Designing a minibinder against an Opitutaceae TfoX N-terminal domain-containing protein

Target sequence: MKTPKPTNRHLWLLDPLADEPTLIVRSMFVGQAVYLDGRMVLYLADRAEPWRGVCVPMERDQHPALIAELPALAPHPELPKWLYLPESADTFERDAEWLVSRIQARDSRIGITPTPKKPKRHNPLEQNAGL

Starting binder, 76 residues: SLEELEKYFADKLNEPEGENAFKVLFDGVEALKDLEELKELYKILKEVIKEIESDIKREFLAAIIKIIKRKIKANQ

A model of the two together, with the target as the first chain:
Amino acid sequence: MKTPKPTNRHLWLLDPLADEPTLIVRSMFVGQAVYLDGRMVLYLADRAEPWRGVCVPMERDQHPALIAELPALAPHPELPKWLYLPESADTFERDAEWLVSRIQARDSRIGITPTPKKPKRHNPLEQNAGL
Amino acid sequence: SLEELEKYFADKLNEPEGENAFKVLFDGVEALKDLEELKELYKILKEVIKEIESDIKREFLAAIIKIIKRKIKANQ
Repeated sequence: MKTPKPTNRHLWLLDPLADEPTLIVRSMFVGQAVYLDGRMVLYLADRAEPWRGVCVPMERDQHPALIAELPALAPHPELPKWLYLPESADTFERDAEWLVSRIQARDSRIGITPTPKKPKRHNPLEQNAGL
Repeated sequence: SLEELEKYFADKLNEPEGENAFKVLFDGVEALKDLEELKELYKILKEVIKEIESDIKREFLAAIIKIIKRKIKANQ
């Protein structure tokens, strides 16, 4: 039997979303990107700080409103456009479950729409010119 | 050559299934201690980020670049 890949220790948070037909979970960077309705709504990381916990993709102008409801959130130290809930927070499990309940409810403050791929700047036929 | 490395990184990071390349890059940057290698990688990635097609991927690469810059500063 092949050795299994390490699993993200925070994936259990997604259990309430398991029956959502638009749920997509993809590996990205050092964690798992979570999409709902085509929007990236959560990023789960289980490395060393500051990549150990839950990141909340969102627009900066929504930060104050969400932080007011969940004061443990703060801008991520390396990616400050997103809010971050570290696993080390005293109330991590409760707060992370609250975030997922908001995501399930389609809270418009949470999530970003991925930008469509930009057109390639180079002609594909030129790539074969040196054959 | 430097231009060839820049193209290589840009192509790898723009691949639809390129998330493993980001992980490998992050792990490499965390382990890298040599100052001159950090400076060279910083120079390469500053050019590569201009060619990254996805806004999300660009944000992750920007985070990696910030880490490299911090490591360079700590070694000066």

The target is a TfoX N-terminal domain-containing protein from Opitutaceae. Its site combines a largely hydrophobic surface, including Met28, Phe29, Val30, Met40, Tyr43, Trp51, Leu79 and Trp82, with the charged Arg47, Glu78 and Lys81 and a loop running from Ile112 onward. The starting binder meets it with helices 2 and 4. All structures and outcomes here are computed predictions, untested by experiment.

Each mutant is made from, and compared with, the reference, meaning the best design so far. Substitutions are always in the binder, and target residues are marked as such.

1. Q: Ala63 in helix 4 rests against target Glu78. What does Ala63Phe do? A: Predicted affinity is lower, and alanine stays. The mutant cannot be placed reliably on the target, which suggests that there is too little room here for an aromatic ring.

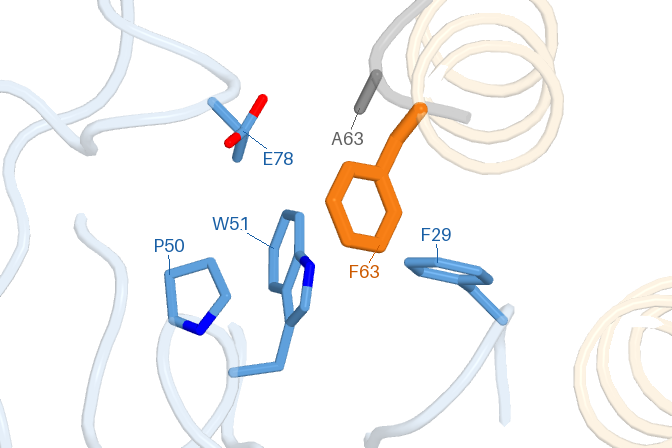
Ala63Phe near target Phe29, Trp51 and Glu78, with the old side chain gray, the new one orange and target residues blue. Dashes in these pictures mark polar contacts in a single prediction; the discussion ignores those that don't recur across predictions.

2. Q: Glu19 in helix 2 lies against target Ser27 and Met28, loop residue Glu53 grazes target Pro116 and Lys120, and Lys57 in helix 4 has no stable partner. How does Glu19Asp/Glu53Phe/Lys57Arg fare? A: Predicted binding is stronger, and this mutant becomes the reference. Asp19 touches target Met28 and forms a salt bridge with target Arg26, Phe53 meets target Pro119, and Arg57 remains unengaged. Either the charge pair or the ring against proline could help, but their effects are not separated.

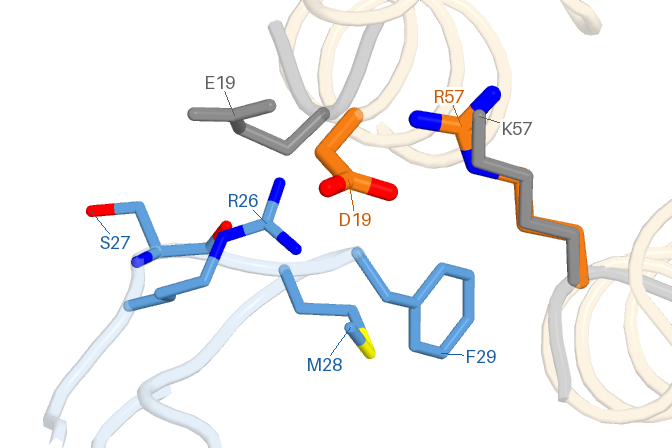
Glu19Asp/Lys57Arg, with target Arg26, Ser27, Met28 and Phe29.

3. Q: In this reference, Lys66 in helix 4 only brushes target Pro77, Glu78 and Pro80. What follows from Lys66Ser? A: Predicted affinity increases, and the substitution is kept. Ser66 hydrogen-bonds to target Glu78, so a short hydroxyl side chain may fit better than a long, flexible lysine. Elsewhere, binder Asp55 gains a hydrogen bond to the backbone of target Thr115, and binder Ala63 reaches target Trp51.

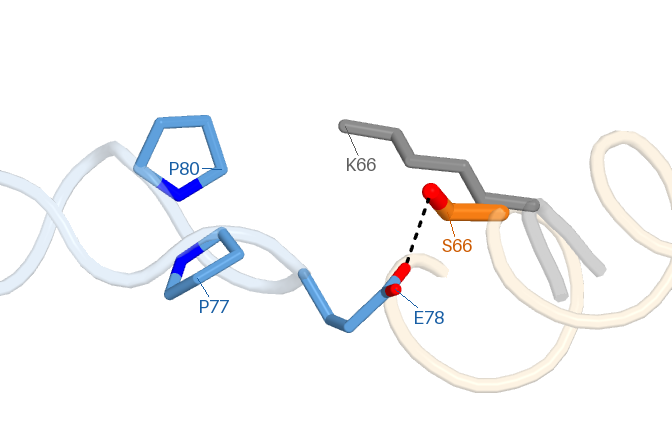
Lys66Ser beside target Pro77, Glu78 and Pro80.

4. Q: Phe53 now leans on target Lys117, whose positive charge also lies near binder Arg57. What is the effect of Phe53Tyr/Arg57Lys? A: The mutant underperforms in silico and is dropped. Tyr53 makes a backbone-to-backbone hydrogen bond with target Lys117 and contacts target Lys118 and Pro119, while Lys57 finds no lasting partner. Binder Asp55 loses its bond to the backbone of target Thr115, which may outweigh those gains.

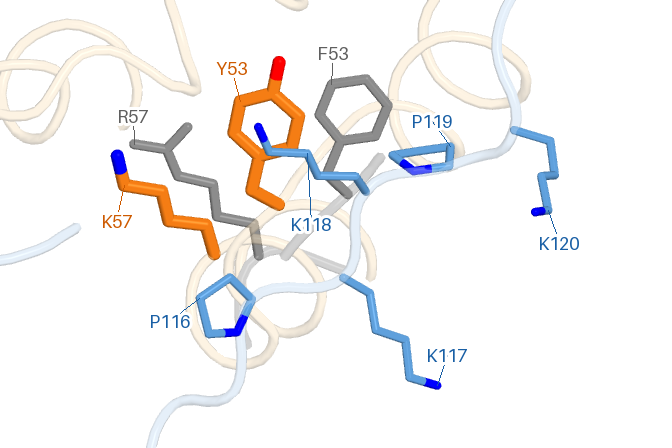
Phe53Tyr/Arg57Lys along the target stretch from Pro116 to Lys120.

5. Q: Asp27 in helix 2 forms a salt bridge with target Arg47, Glu51 in helix 3 has no stable contact, and Arg57 is near target Lys117. How does Asp27Asn/Glu51Leu/Arg57Tyr compare? A: Predicted binding is reduced, so the reference stands. Neutral Asn27 offers target Arg47 only a hydrogen bond, and neither Leu51 nor Tyr57 engages the target. Binder Asp55 also loses its packing on target Thr115 and its bond to that residue's backbone. These losses and the missing salt bridge are all plausible causes.

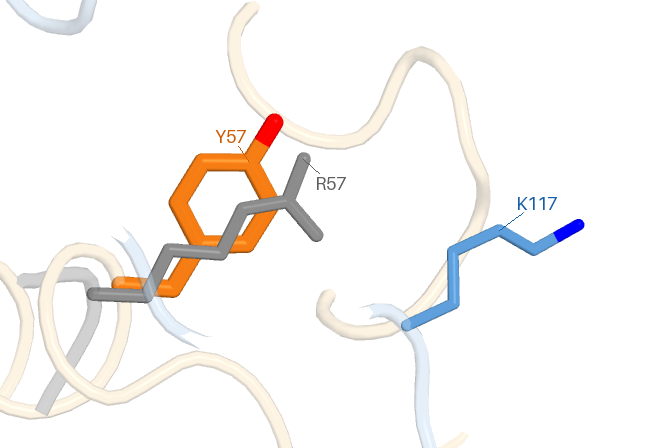
Arg57Tyr, with target Lys117.

6. Q: In helix 4, Ile64 contacts target Phe29, and Arg70 pairs with the charge of target Glu78. What happens with Ile64Leu/Arg70Val? A: Predicted affinity is much lower, and neither substitution is kept. No dependable binding arrangement emerges. Valine cannot make the salt bridge, and leucine's different branching may fit the target's ring less well, so either could be responsible.

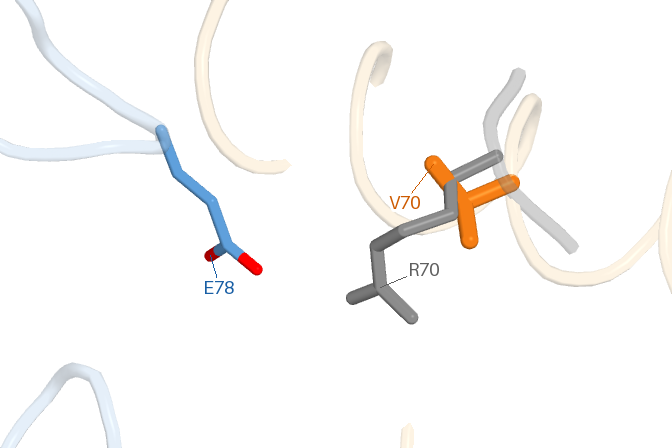
Arg70Val, with target Glu78.

7. Q: Asn14 in helix 1 has no consistent contact with the target. What does Asn14Ile do? A: Predicted binding is far weaker, and asparagine stays. Ile14 does not engage the target either. Binder Arg70 gains packing against target Glu78, while binder Asp55 loses its bond to the backbone of target Thr115. These changes hardly explain so large a drop; an effect on the binder's own fold is possible.

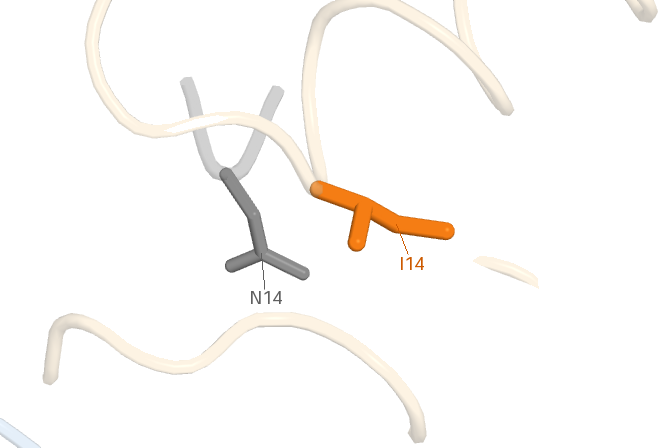
Asn14Ile, with no target residue near enough to draw.

8. Q: Phe22 in helix 2 sits against target Phe29, and Phe53 against target Lys117. How does Phe22Leu/Phe53Tyr fare? A: It outperforms the reference in silico and replaces it. Leu22 still touches target Phe29, and Tyr53 lies on target Pro119. Target Phe29 also gains a backbone-to-backbone hydrogen bond with binder Asp19 and packing from binder Lys23, while binder Ile56 reaches target Met28. The smaller leucine may let helix 2 settle closer. Tyr53 was also in the unsuccessful mutant 4, so its contribution is uncertain.

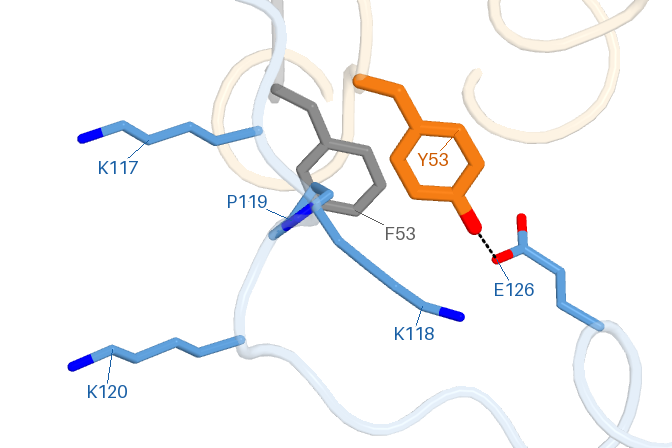
Phe53Tyr near target Lys117, Lys118, Pro119 and Lys120.

9. Q: Glu51 grazes target Arg121, and Ile56 in helix 4 nestles among target Met28, Met40, Ile112 and Pro114. What comes of Glu51Tyr/Ile56Val? A: Predicted affinity decreases, and the mutant is set aside. Tyr51 contacts target Asn123, Pro124 and Leu125, while the shorter Val56 retains only the methionines. Added contact with the target's tail seems to be no guarantee of a gain, though either substitution could be at fault.

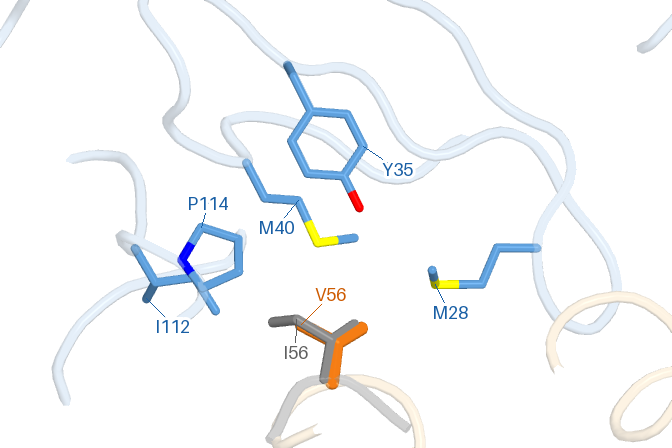
Ile56Val among target Met28, Met40, Ile112 and Pro114.

10. Q: Ala10 in helix 1 has no regular partner on the target. What is the effect of Ala10Val? A: Predicted binding is essentially unchanged, and the reference keeps alanine. Val10 is likewise unengaged, so its extra bulk appears to be tolerated without adding anything.

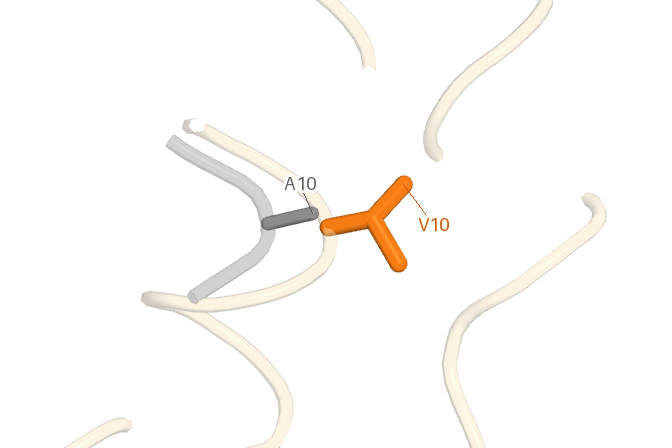
Ala10Val, with no target residue within drawing range.

11. Q: Phe60 in helix 4 is surrounded by target Met28, Phe29, Met40, Tyr43, Leu79 and Trp82. How does Phe60Met compare? A: Predicted affinity falls sharply, and phenylalanine is retained. The mutant's position on the target is uncertain. Methionine is also hydrophobic, but its flexible chain probably cannot fill this aromatic-rich pocket as a flat, rigid ring does.

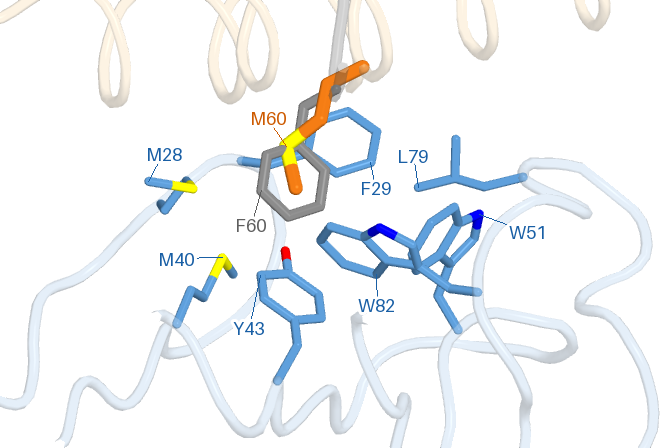
Phe60Met amid target Met28, Phe29, Met40, Tyr43, Leu79 and Trp82.

12. Q: Phe9 in helix 1 lacks a stable target contact, Glu51 brushes target Arg121, and Ile56 touches target Met28, Met40, Ile112 and Pro114. What does Phe9Tyr/Glu51Tyr/Ile56Val do? A: Predicted binding is weaker, and nothing carries forward. Neither tyrosine holds on to the target, and Val56 again keeps only the methionines. The pair shared with mutant 9 is the likely cause.

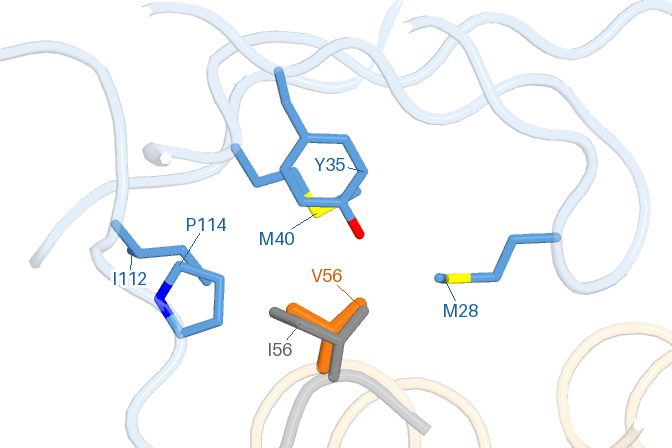
Ile56Val, with target Met28, Tyr35, Met40, Ile112 and Pro114.

13. Q: With Ala10 unengaged and Glu51 just reaching target Arg121, how does Ala10Val/Glu51Tyr fare? A: It underperforms in silico, leaving the reference in place. Val10 has no lasting contact, and Tyr51 only skims target Arg121, His122 and Asn123. Since Ala10Val alone is neutral, Glu51Tyr is the probable liability, perhaps in mutants 9 and 12 too. The contacts do not show why.

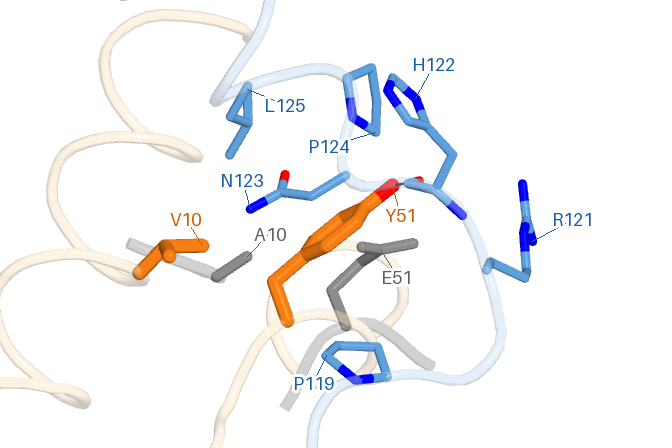
Ala10Val/Glu51Tyr, with target Pro119 and Arg121 through Leu125.

14. Q: Glu40 in helix 3 and Ala62 in helix 4 have no stable target partners, while Ile56 contacts target Met28, Met40, Ile112 and Pro114. What follows from Glu40Ile/Ile56Val/Ala62Gly? A: Predicted binding is improved, and all three substitutions enter the reference. Val56 keeps those contacts except target Ile112, Gly62 grazes target Glu78, and Ile40 stays unengaged. Binder Ser54 now meets target Lys117. Valine is evidently acceptable in this combination, but the source of the gain is unclear.

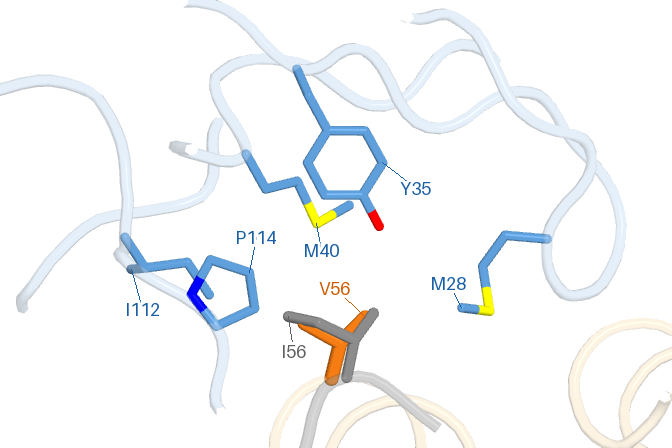
Ile56Val shown with target Met28, Met40, Ile112 and Pro114.

15. Q: Phe60 still occupies the pocket of target Met28, Phe29, Met40, Tyr43, Leu79 and Trp82. What happens with Phe60Tyr? A: Predicted affinity is far lower, so the substitution is rejected. No trustworthy placement is found. Tyrosine adds only a hydroxyl, which may be too bulky for the pocket or too costly to bury. Together with Phe60Met, this suggests a need for both ring shape and nonpolar character.

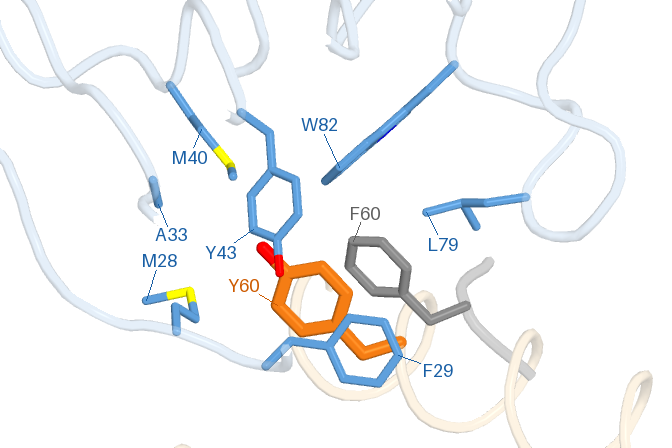
Phe60Tyr amid target Met28, Phe29, Ala33, Met40, Tyr43, Leu79 and Trp82.

16. Q: Lys23 in helix 2 lies on target Phe29 near target Arg47, and Arg57 rests on target Lys117. Glu59 in helix 4 touches target Leu79, Lys81 and Trp82, forming a salt bridge with the lysine. How does Lys23Tyr/Arg57Tyr/Glu59Asp compare? A: Predicted binding is greatly reduced, and the reference stands. The binder shifts: Tyr23 meets target Phe29 and Val30, Tyr57 meets target Met28, and Asp59 keeps the salt bridge but leaves target Trp82. Binder Asp19 loses its backbone bond to target Phe29, and binder Tyr53 and Asp55 part from target Pro119 and Pro114, respectively. The shift probably costs more than relieving like charges gains.

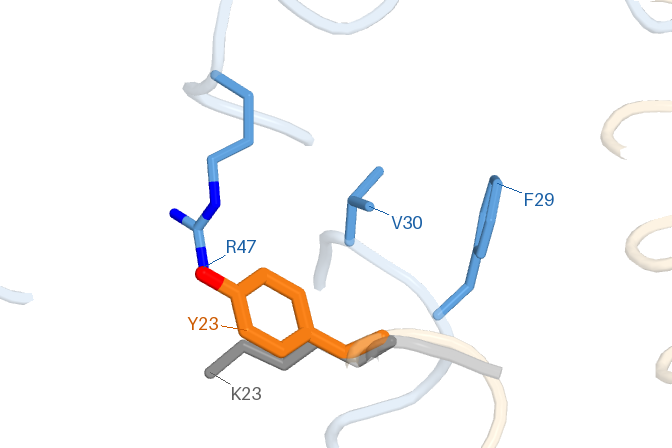
Lys23Tyr beside target Phe29, Val30 and Arg47.

17. Q: Arg57 lies against target Lys117, and both are positively charged. What does Arg57Asp do? A: Predicted affinity decreases, and arginine stays. Asp57 does form a salt bridge with target Lys117, but binder Ser54 loses contact with that lysine, binder Glu59 leaves target Trp82, and binder Asp19 loses its backbone bond to target Phe29. A locally attractive charge pair seems to come at the expense of the wider fit.

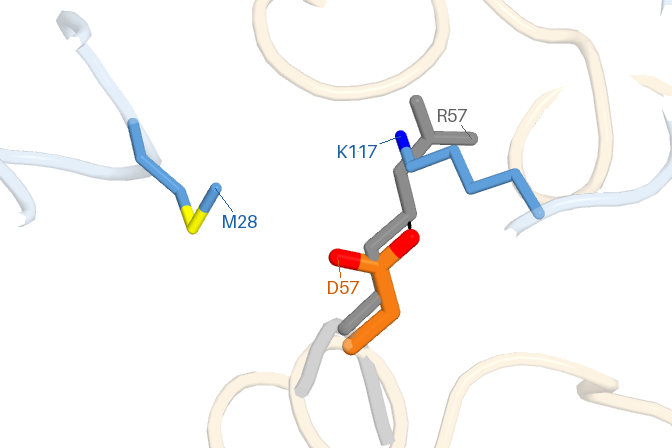
Arg57Asp, with target Met28 and Lys117.

18. Q: Asp19 touches target Met28, shares a backbone hydrogen bond with target Phe29 and now forms a salt bridge with target Lys117. Leu22 contacts target Phe29, and Gly62 brushes target Glu78. What comes of Asp19Pro/Leu22His/Gly62Arg? A: Predicted binding is much weaker, and the mutant is discarded. Pro19 retains only target Met28, His22 stays on target Phe29, and Arg62 has no stable partner. Binder Ser54 and Asp55 lose their packing on target Lys117 and Pro114, respectively. Proline lacks both a charge and a backbone NH, and histidine is more polar than leucine, so several effects may add up.

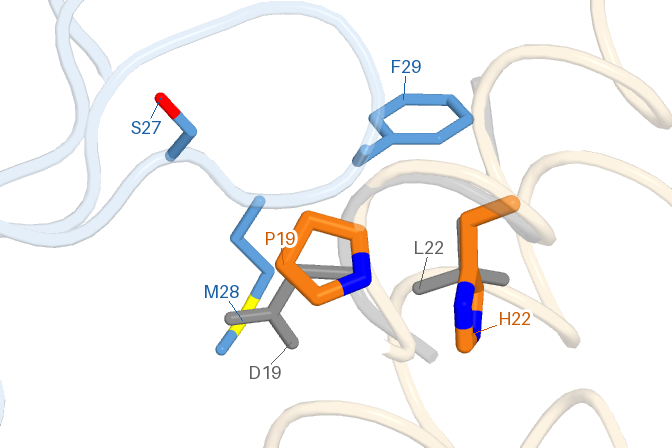
Asp19Pro/Leu22His near target Ser27, Met28 and Phe29, with the old binder overlaid on the new pose.

19. Q: In the current reference, neither Ala10 nor Glu51 consistently touches the target. How does Ala10Val/Glu51Tyr fare in this setting? A: Predicted affinity is lower, and neither substitution is adopted. The new residues are also unengaged, so contacts offer no explanation. Every mutant that replaces Glu51 loses ground, hinting that it supports the binder's helix or long-range attraction to the target's basic tail.

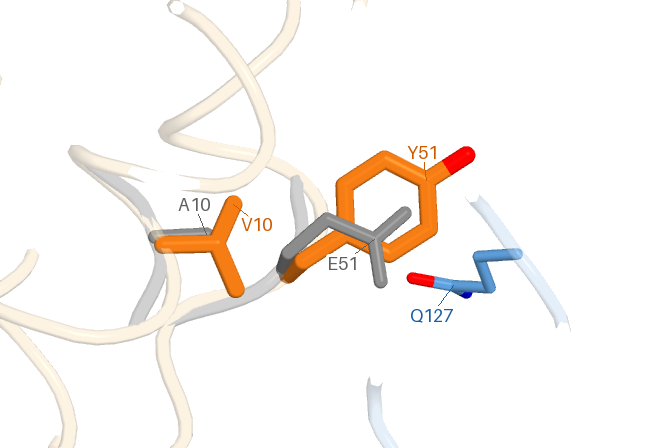
Ala10Val/Glu51Tyr, with target Gln127 and the old binder overlaid on the new pose.

The best design overall is mutant 14, which far outperforms the starting binder in silico and has a confidently predicted interface. It carries Glu19Asp/Phe22Leu/Glu40Ile/Glu53Tyr/Ile56Val/Lys57Arg/Ala62Gly/Lys66Ser.

Final binder: SLEELEKYFADKLNEPEGDNALKVLFDGVEALKDLEELKILYKILKEVIKEIYSDVRREFLGAIISIIKRKIKANQ

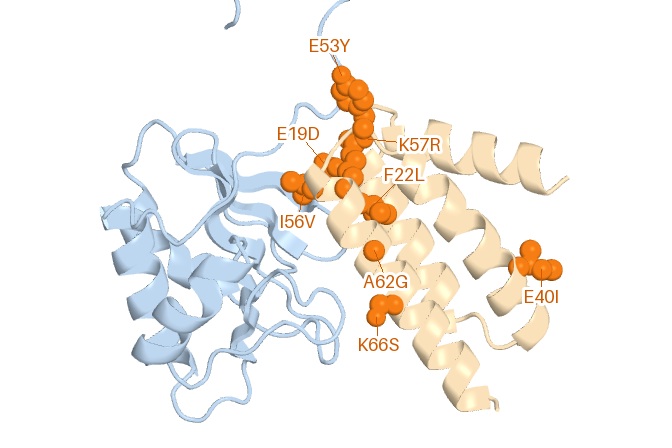
The whole final complex, with the target pale blue, the binder pale orange and side chains that differ from the start as orange spheres.

Against this target, the predictions favor a closely fitted hydrophobic center. Binder Phe60 fills the main pocket, with valine or isoleucine at position 56 against target Met28 and Met40, and a small alanine at 63. Binder Leu22, Lys23, Phe26 and Ile64 gather around target Phe29.

Around that center, they favor polar partners: binder Asp19 for the backbone of target Phe29 and a nearby positive charge, binder Asp27 for target Arg47, binder Glu59 for target Lys81, and binder Ser66 and Arg70 for target Glu78. Along the target's proline-rich loop, the favored binder sets an aromatic residue at 53 against target Pro119, Asp55 against target Thr115 and Arg57 against target Lys117. Several of these preferences rest on modelled contacts or combined substitutions rather than isolated ones.

The predictions disfavor methionine or tyrosine at binder position 60, phenylalanine at 63, isoleucine at 14, aspartate at 57, the Ile64Leu/Arg70Val pair and, probably, tyrosine at 51. They also argue against gaining a local contact or charge pair at the cost of the hydrogen bonds to the target's backbone at Phe29 and Thr115.